Mutations in a nanobody designed against chemotaxis protein CheW

The target was chemotaxis protein CheW from Actinomycetota.

Target sequence: MVSASRRKADLTVARVGQLHIGFRLEAVQEVLMGTSITPVPLADPGCAGLINVRGEIMSVVDLAARLDVEPQPEDGKPPSQVIVRTSRGLVAVTVDRVNDVVHAPAEAHEEVQAQTAEFFSGAYALAGRLVLVLDIDRVVWGNIRDAAA

Starting nanobody, numbered sequentially along the chain: QVQLVESGGGPVEAGGSLRLSCAASGRTRRLWDMAWFRQAPGKEREFLSVLNLIIDKPSIADSVKGRFTMSRDPAKITVYLQMNGLKPEDTAVYYCAASRQAADSDPEDIRNYGDWGQGTQVTVSS

Co-folded model of the target and the binder:
């Protein structure tokens, strides 16, 4: 009995630019809206700063910058922070907005091509959209990518 | 900015086959779809096929389904259009196009493609 459990997923779905980004539900601790971020001078690209969540200080990843996409915030609304559990602790990930939780069936699963997707562990084709499942540790803790040639 | 270069066109007899290639270079990491269109003299560009580069999933227009197939090189951003059973009405300039737009876009809509190749002529003799 292969694959069916490998392919279904419960996902928190967010928008980053024109992309639909899926976070595995089991990795999401909570979602915050409009949280103040303390900037950190000279931070690596993709780092938006620090936040304090009930006394716990954690790094904030600017996902649009990390993915090299143009953010598309909703007019009059602040971005959201998805608090995620990583192999090295909690990190906040900034997204344009969080839409919903979806329960993706195994039949919707698509494998992501390795040479065109560096930050994604899979995808689901759902109701006319492609939801890209984020590889949290690769996005947050991965090194600067090797030069293309 | 992405550069697209088509190759593989030329003359062919009716019933024959051709394989067109399109190589992409430049800022290819953000490519979403690559597509084939064709344009016969005096006609508008016609959608033929699209391949989503994220999941390697092709779609073929009904007018050529069963005769044309689209695929890619797994190691690089090069797509192919395999054309079998060619007919004189397939004579056209064949264009490769690329989109950086996300999945909400209609892949058949020519306006969603920001980068285009120069085209390659296919001429099918009877």
């Amino acid at each position: 009995m292969v694959s069916a459990s490998r392919r279904k997923a419960d996902l928190t779905v967010a928008r980053v630019g024109q992309l639909h980004i899926g976070f595995r539900l089991e990795a999401v601790q909570e979602v915050l809206m409009g949280t103040s971020i303390t900037p950190v001078p000279l931070a690596d690209p993709g780092c938006a700063g620090l936040i304090n969540v009930r006394g716990e200080i954690m790094s904030v990843v600017d996902l649009a910058a990390r993915l090299d996409v143009e953010p598309q915030p909703e007019d009059g609304k602040p971005p959201s922070q998805v608090i995620v559990r990583t192999s090295r602790g909690l990190v906040a990930v900034t997204v344009d907005r969080v839409n919903d939780v979806v329960h993706a069936p195994a039949e919707a699963h698509e494998e992501v091509q390795a040479q065109t997707a560096e930050f994604f562990s899979g995808a689901y084709a759902l109701a006319g959209r492609l939801v890209l499942v984020l590889d949290i540790d690769r996005v947050v803790w991965g090194n600067i990518r090797d030069a293309a040639a | 900015q992405v550069q697209l270069v088509e190759s593989g066109g030329g003359p062919v007899e009716a019933g024959g086959s051709l394989r067109l290639s399109c190589a992409a270079s430049g800022r290819t990491r953000r490519l979403w779809d690559m597509a084939w269109f064709r344009q016969a003299p005096g006609k508008e560009r016609e959608f033929l096929s699209v391949l989503n580069l994220i999941i390697d999933k092709p779609s073929i227009a009904d007018s050529v389904k069963g005769r044309f197939t689209m695929s890619r090189d797994p190691a690089k951003i090069t797509v192919y259009l395999q054309m079998n059973g060619l007919k004189p009405e397939d004579t056209a300039v064949y264009y490769c196009a690329a989109s950086r737009q996300a999945a909400d876009s209609d892949p058949e809509d020519i306006r969603n493609y920001g980068d285009w190749g120069q085209g390659t002529q296919v001429t099918v003799s009877s």

All structures and changes in binding were predicted computationally, and none was confirmed by measurement.

In step 1, with I54V and K57N, predicted binding was much lower than for the starting design, the initial baseline. In the binder's CDR2, Ile54 had packed against target Leu130 and formed a backbone-to-backbone hydrogen bond with target Gln113, while Lys57 had made a salt bridge to target Glu110. Valine shortens the hydrophobic side chain and asparagine removes the charge. Either could have mattered, but the variant could not be placed reliably on the target.

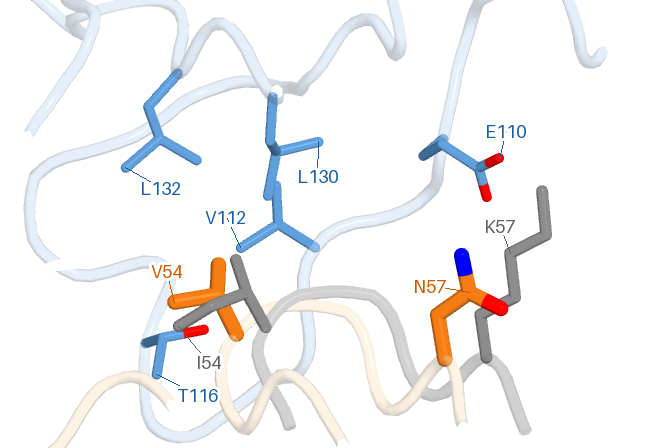
I54V and K57N near target Glu110, Leu130 and Leu132, with old side chains in gray, new ones in orange and target residues in blue. These views use one predicted model apiece and draw its polar contacts as dashes; the text goes by what most predictions agree on, which may be fewer bonds.

Step 2, A102T, was predicted to leave affinity about unchanged. The binder's Ala102, in CDR3, had only grazed target Gln18 and Leu19, and threonine grazed Gln18 alone. The position appeared too peripheral for a small polar addition to matter, and the baseline was retained.

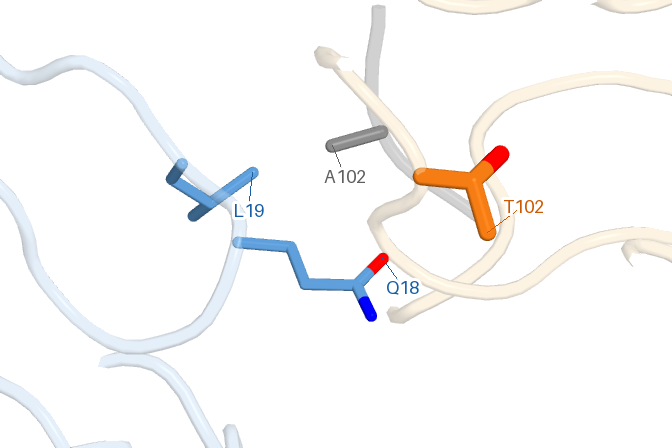
A102T beside target Gln18 and Leu19.

Carrying R29K and I55L, the step 3 binder formed a far weaker predicted interaction than the baseline. Its CDR1 residue Arg29 had lightly touched target Glu118 and Arg145, whereas Ile55 in CDR2 had packed against target Glu110 and Leu130. Both substitutions preserved chemical class, yet no dependable complex emerged. Moving the side-chain branch from isoleucine's position to leucine's may have spoiled a close fit, although R29K could also have contributed.

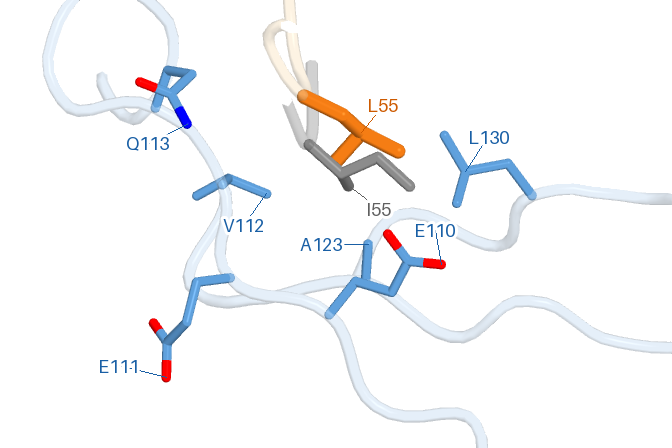
I55L with target Glu110, Gln113 and Leu130.

In step 4, I55H and A103Y gave a binder expected to bind much more loosely. Histidine put a polar ring where the binder's Ile55 had met hydrophobic target Leu130. Tyrosine added bulk at CDR3 Ala103, which had only brushed target Gly128 and Arg129. The binding arrangement was uncertain, so neither poor packing nor crowding could be established.

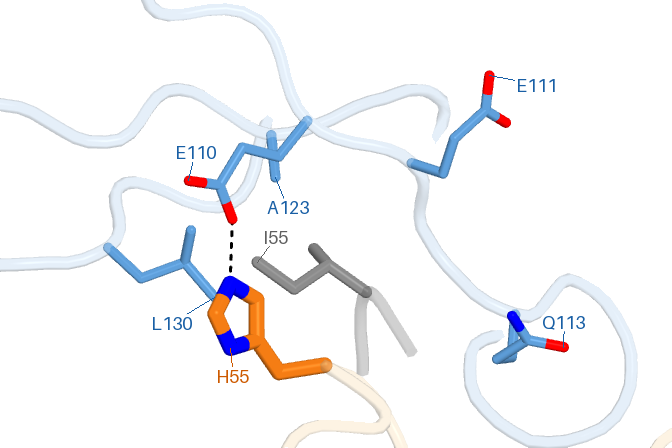
I55H with target Glu110, Ala123 and Leu130.

The computed change for step 5, R29S with I54L, was a decrease in binding. Serine removed the charge and reach of binder Arg29, a marginal contact, and leucine reshaped the binder side chain lying against target Leu130. The variant had no trustworthy placement. Position 54 was the likelier cause, given its closer involvement in the baseline interface.

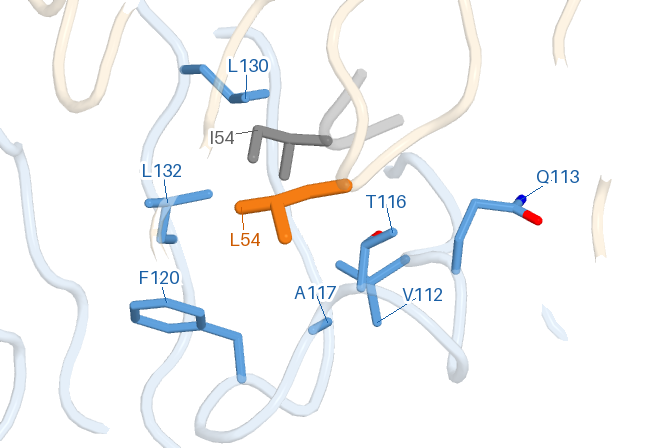
I54L among target Gln113, Phe120, Leu130 and Leu132.

For R27N and I55L in step 6, modelled binding was far lower, and the position of the binder was unresolved. Its CDR1 residue Arg27 had made no persistent target contact. I55L had now accompanied a large loss with two different partners, which suggested that the surface at target Glu110 and Leu130 distinguished isoleucine from its isomer.

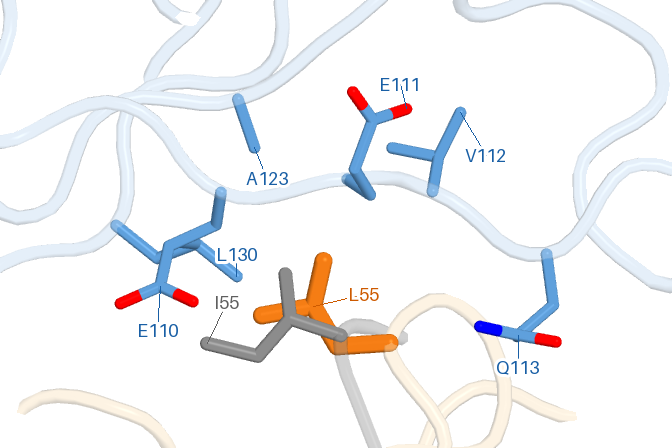
I55L near target Glu110, Val112 and Leu130.

Step 7 combined I54Q and I55T and pointed to a large loss of predicted affinity. Both binder isoleucines that had covered target Leu130 became polar, and no reliable complex was obtained. Threonine retains isoleucine's branching next to the backbone, but neither replacement offers the same nonpolar surface, which plausibly accounted for the loss.

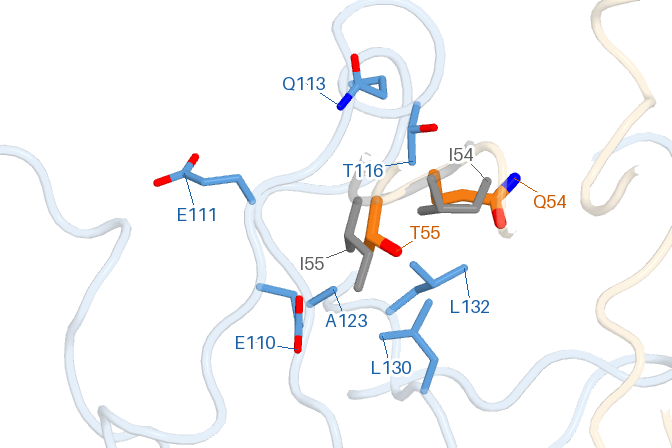
I54Q and I55T with target Glu110, Gln113, Leu130 and Leu132.

With I54L and Q101L in step 8, the computed interaction was weaker than that of the baseline. The binder's Leu54 kept the backbone hydrogen bond to target Gln113 but packed on target Leu132 instead of Leu130. In CDR3, Leu101 packed on target Leu19, where glutamine had merely skimmed target Gln18. Binder Arg30 also lost its hydrogen bond to the backbone of target Leu67. The new packing apparently did not offset these shifts, consistent with the earlier decline involving I54L.

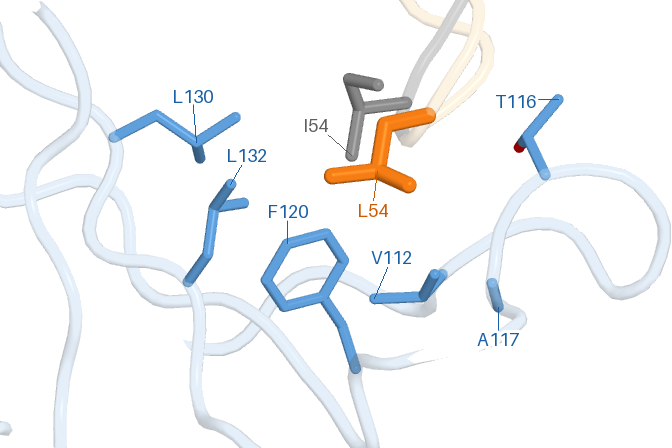
I54L with target Phe120, Leu130 and Leu132.

The step 9 binder, bearing W32L and D104Q, was predicted to bind more loosely. Its CDR1 residue Trp32 had spanned target Leu19, Leu130 and Leu132, a patch that leucine would cover less fully. Its CDR3 residue Asp104 had formed a salt bridge with target Arg15 and a hydrogen bond with target His20, and neutral glutamine cannot form that bridge. The variant's placement was uncertain, and the two effects could not be separated.

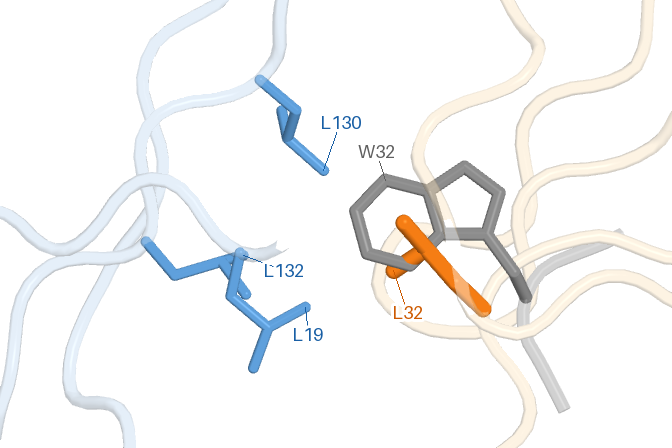
W32L with target Leu19, Leu130 and Leu132.

In step 10, L53P alone produced a large computed decrease in binding, with no well-defined complex. The binder's Leu53, in CDR2, had hydrogen-bonded to target Thr116 through its backbone. Proline lacks an amide hydrogen and restricts backbone geometry, so it may have broken this bond or distorted the loop carrying the adjacent isoleucines.

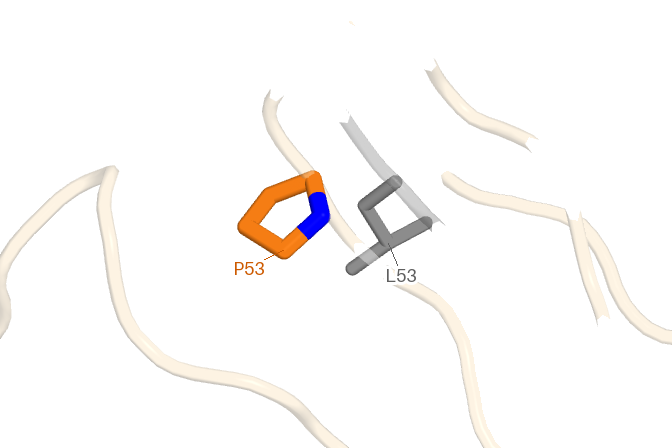
L53P, with no target residue close enough to be drawn.

For N52V and I55G in step 11, predicted binding was much lower. The binder's Asn52, in CDR2, had made only a glancing contact with target Leu130. Glycine removed the side chain at position 55, and with it the means of packing on target Glu110 and Leu130, while probably loosening the loop. The variant could not be positioned with confidence, and the starting design remained the baseline.

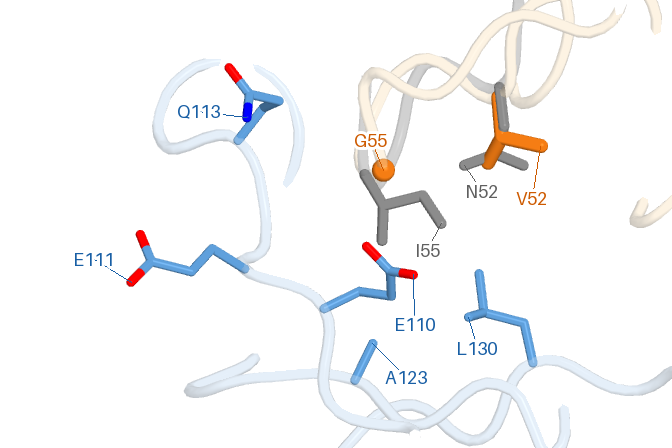
I55G and N52V laid onto the earlier design's pose, near target Glu110, Gln113 and Leu130.

Step 12, R30W, indicated a gain in predicted affinity. The binder's Arg30, in CDR1, had packed on target Asp68, formed a salt bridge with it, and hydrogen-bonded to the backbone of target Leu67 and Asp68. Tryptophan retained the bond to Leu67 and packed against target Leu19, Val69, Thr116, Phe120 and Leu132. Its indole ring combines a broad nonpolar face with a hydrogen-bond donor, and covering this largely hydrophobic site seemed to outweigh the lost salt bridge. The variant became the baseline.

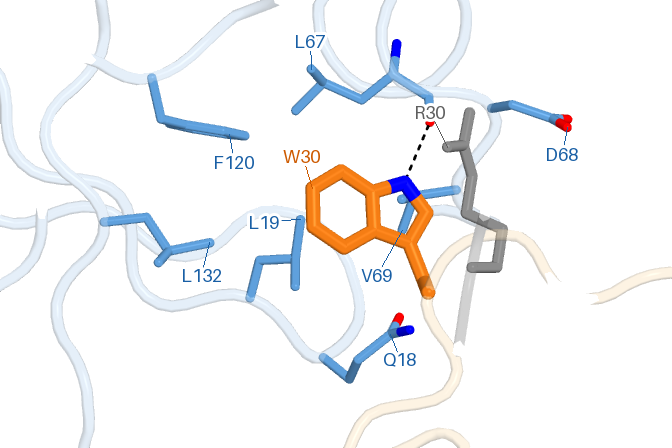
R30W among target Leu19, Leu67, Asp68, Val69, Phe120 and Leu132.

Carrying W30Y and Q101K, the step 13 binder had a weaker modelled interaction than the new baseline. Its Tyr30 packed only on target Leu67, without tryptophan's hydrogen bond or wider hydrophobic contacts. Its Lys101 packed on target Gln18, which glutamine had just brushed. The reduced coverage at position 30 was the more evident explanation, though the added charge was not tested separately.

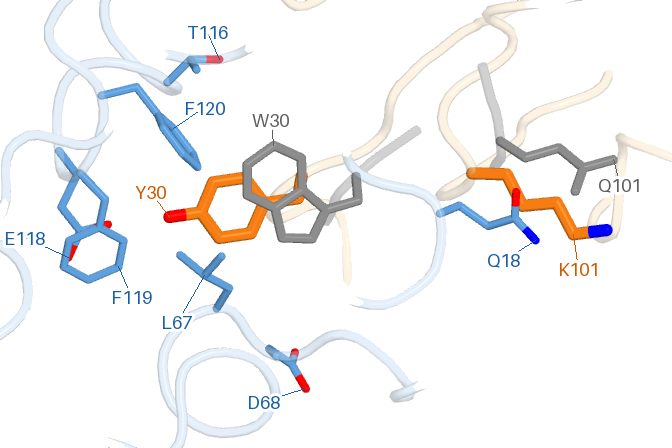
W30Y and Q101K with target Gln18, Leu67, Asp68 and Phe120.

In step 14, D56G and Q101F gave a binder expected to bind more tightly. Its Phe101 packed on target Gln18, improving on glutamine's faint contact. In CDR2, Gly56 largely gave up the packing of aspartate on target Gln113, while binder Leu53 gained a backbone hydrogen bond to target Gln115. The aromatic ring may have added buried surface, and glycine may have let the loop settle. Neither was tested alone, and both were carried forward.

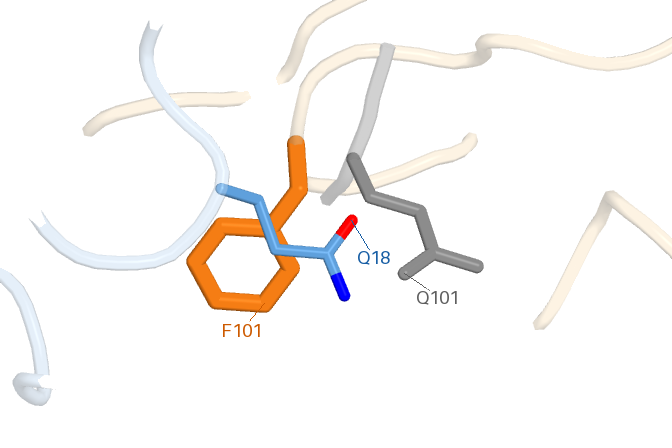
Q101F beside target Gln18.

The computed change for step 15, S99A with S105T, was an increase in binding. Neither CDR3 position held a lasting target contact before or after mutation. Elsewhere, binder Trp32 lost its packing on target Leu132, and binder Ile54 lost a contact it had acquired with target Thr116. The contacts therefore did not explain the gain, although an effect on loop shape was possible. Both mutations entered the baseline.

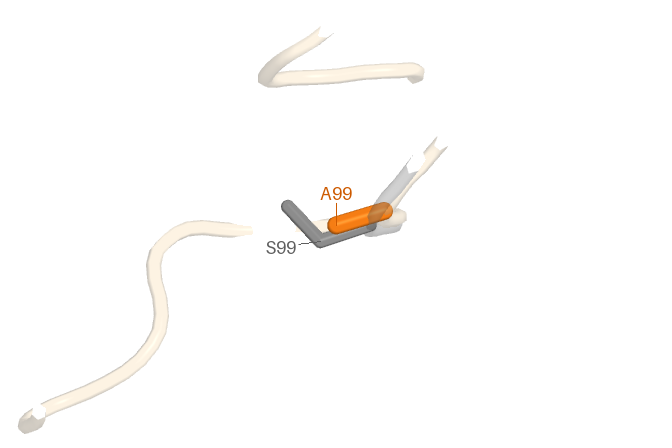
S99A, with no target residue near enough to be shown.

For A103I and I110L in step 16, predicted binding was lower. Both binder positions, in CDR3, lacked consistent target contacts with either side chain, and binder Ile54 regained its packing on target Thr116. These contacts did not account for the decline, and the baseline was retained.

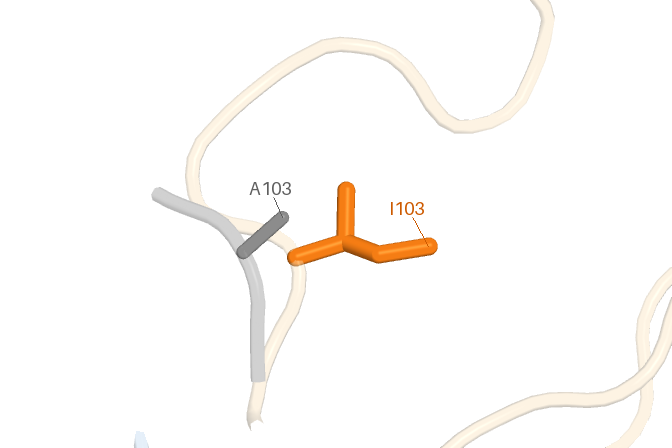
A103I, with no target residue within drawing range.

The best design was that of step 15, carrying R30W, D56G, S99A, Q101F and S105T. It was predicted to bind far better than the starting design, with moderate confidence in the modelled interface.

Final sequence: QVQLVESGGGPVEAGGSLRLSCAASGRTRWLWDMAWFRQAPGKEREFLSVLNLIIGKPSIADSVKGRFTMSRDPAKITVYLQMNGLKPEDTAVYYCAAARFAADTDPEDIRNYGDWGQGTQVTVSS

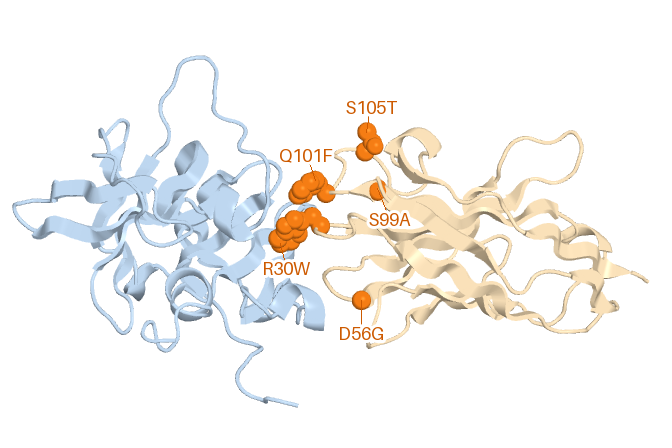
The final complex, with the target in pale blue, the binder in pale orange and side chains that differ from the start as orange spheres.

Overall, the predictions favored large aromatic side chains over the target's hydrophobic surface. In the final model, binder Trp30 covered target Leu19, Val69, Phe120 and Leu132 and hydrogen-bonded to the Leu67 backbone. Binder Trp32 lay on target Leu19 and Leu130, and binder Phe101 on target Gln18, Leu19 and Val69. In CDR2, the predictions favored isoleucine at 54 and 55 against target Leu130, with the backbone of binder residues 53 to 55 available to bond to target Gln113 and Gln115. Complementary charges accompanied this core: binder Arg27, Arg29, Lys57 and Asp104 paired with target Asp68, Glu118, Glu110 and Arg129, respectively, although their individual contributions were not isolated.

The predictions disfavored proline at binder position 53 and variants with smaller side chains in place of either tryptophan. Every variant that replaced Ile54 or Ile55, even conservatively, also had weaker predicted binding. Apart from proline, each of these substitutions came with a second mutation, so the preferences remained inferences.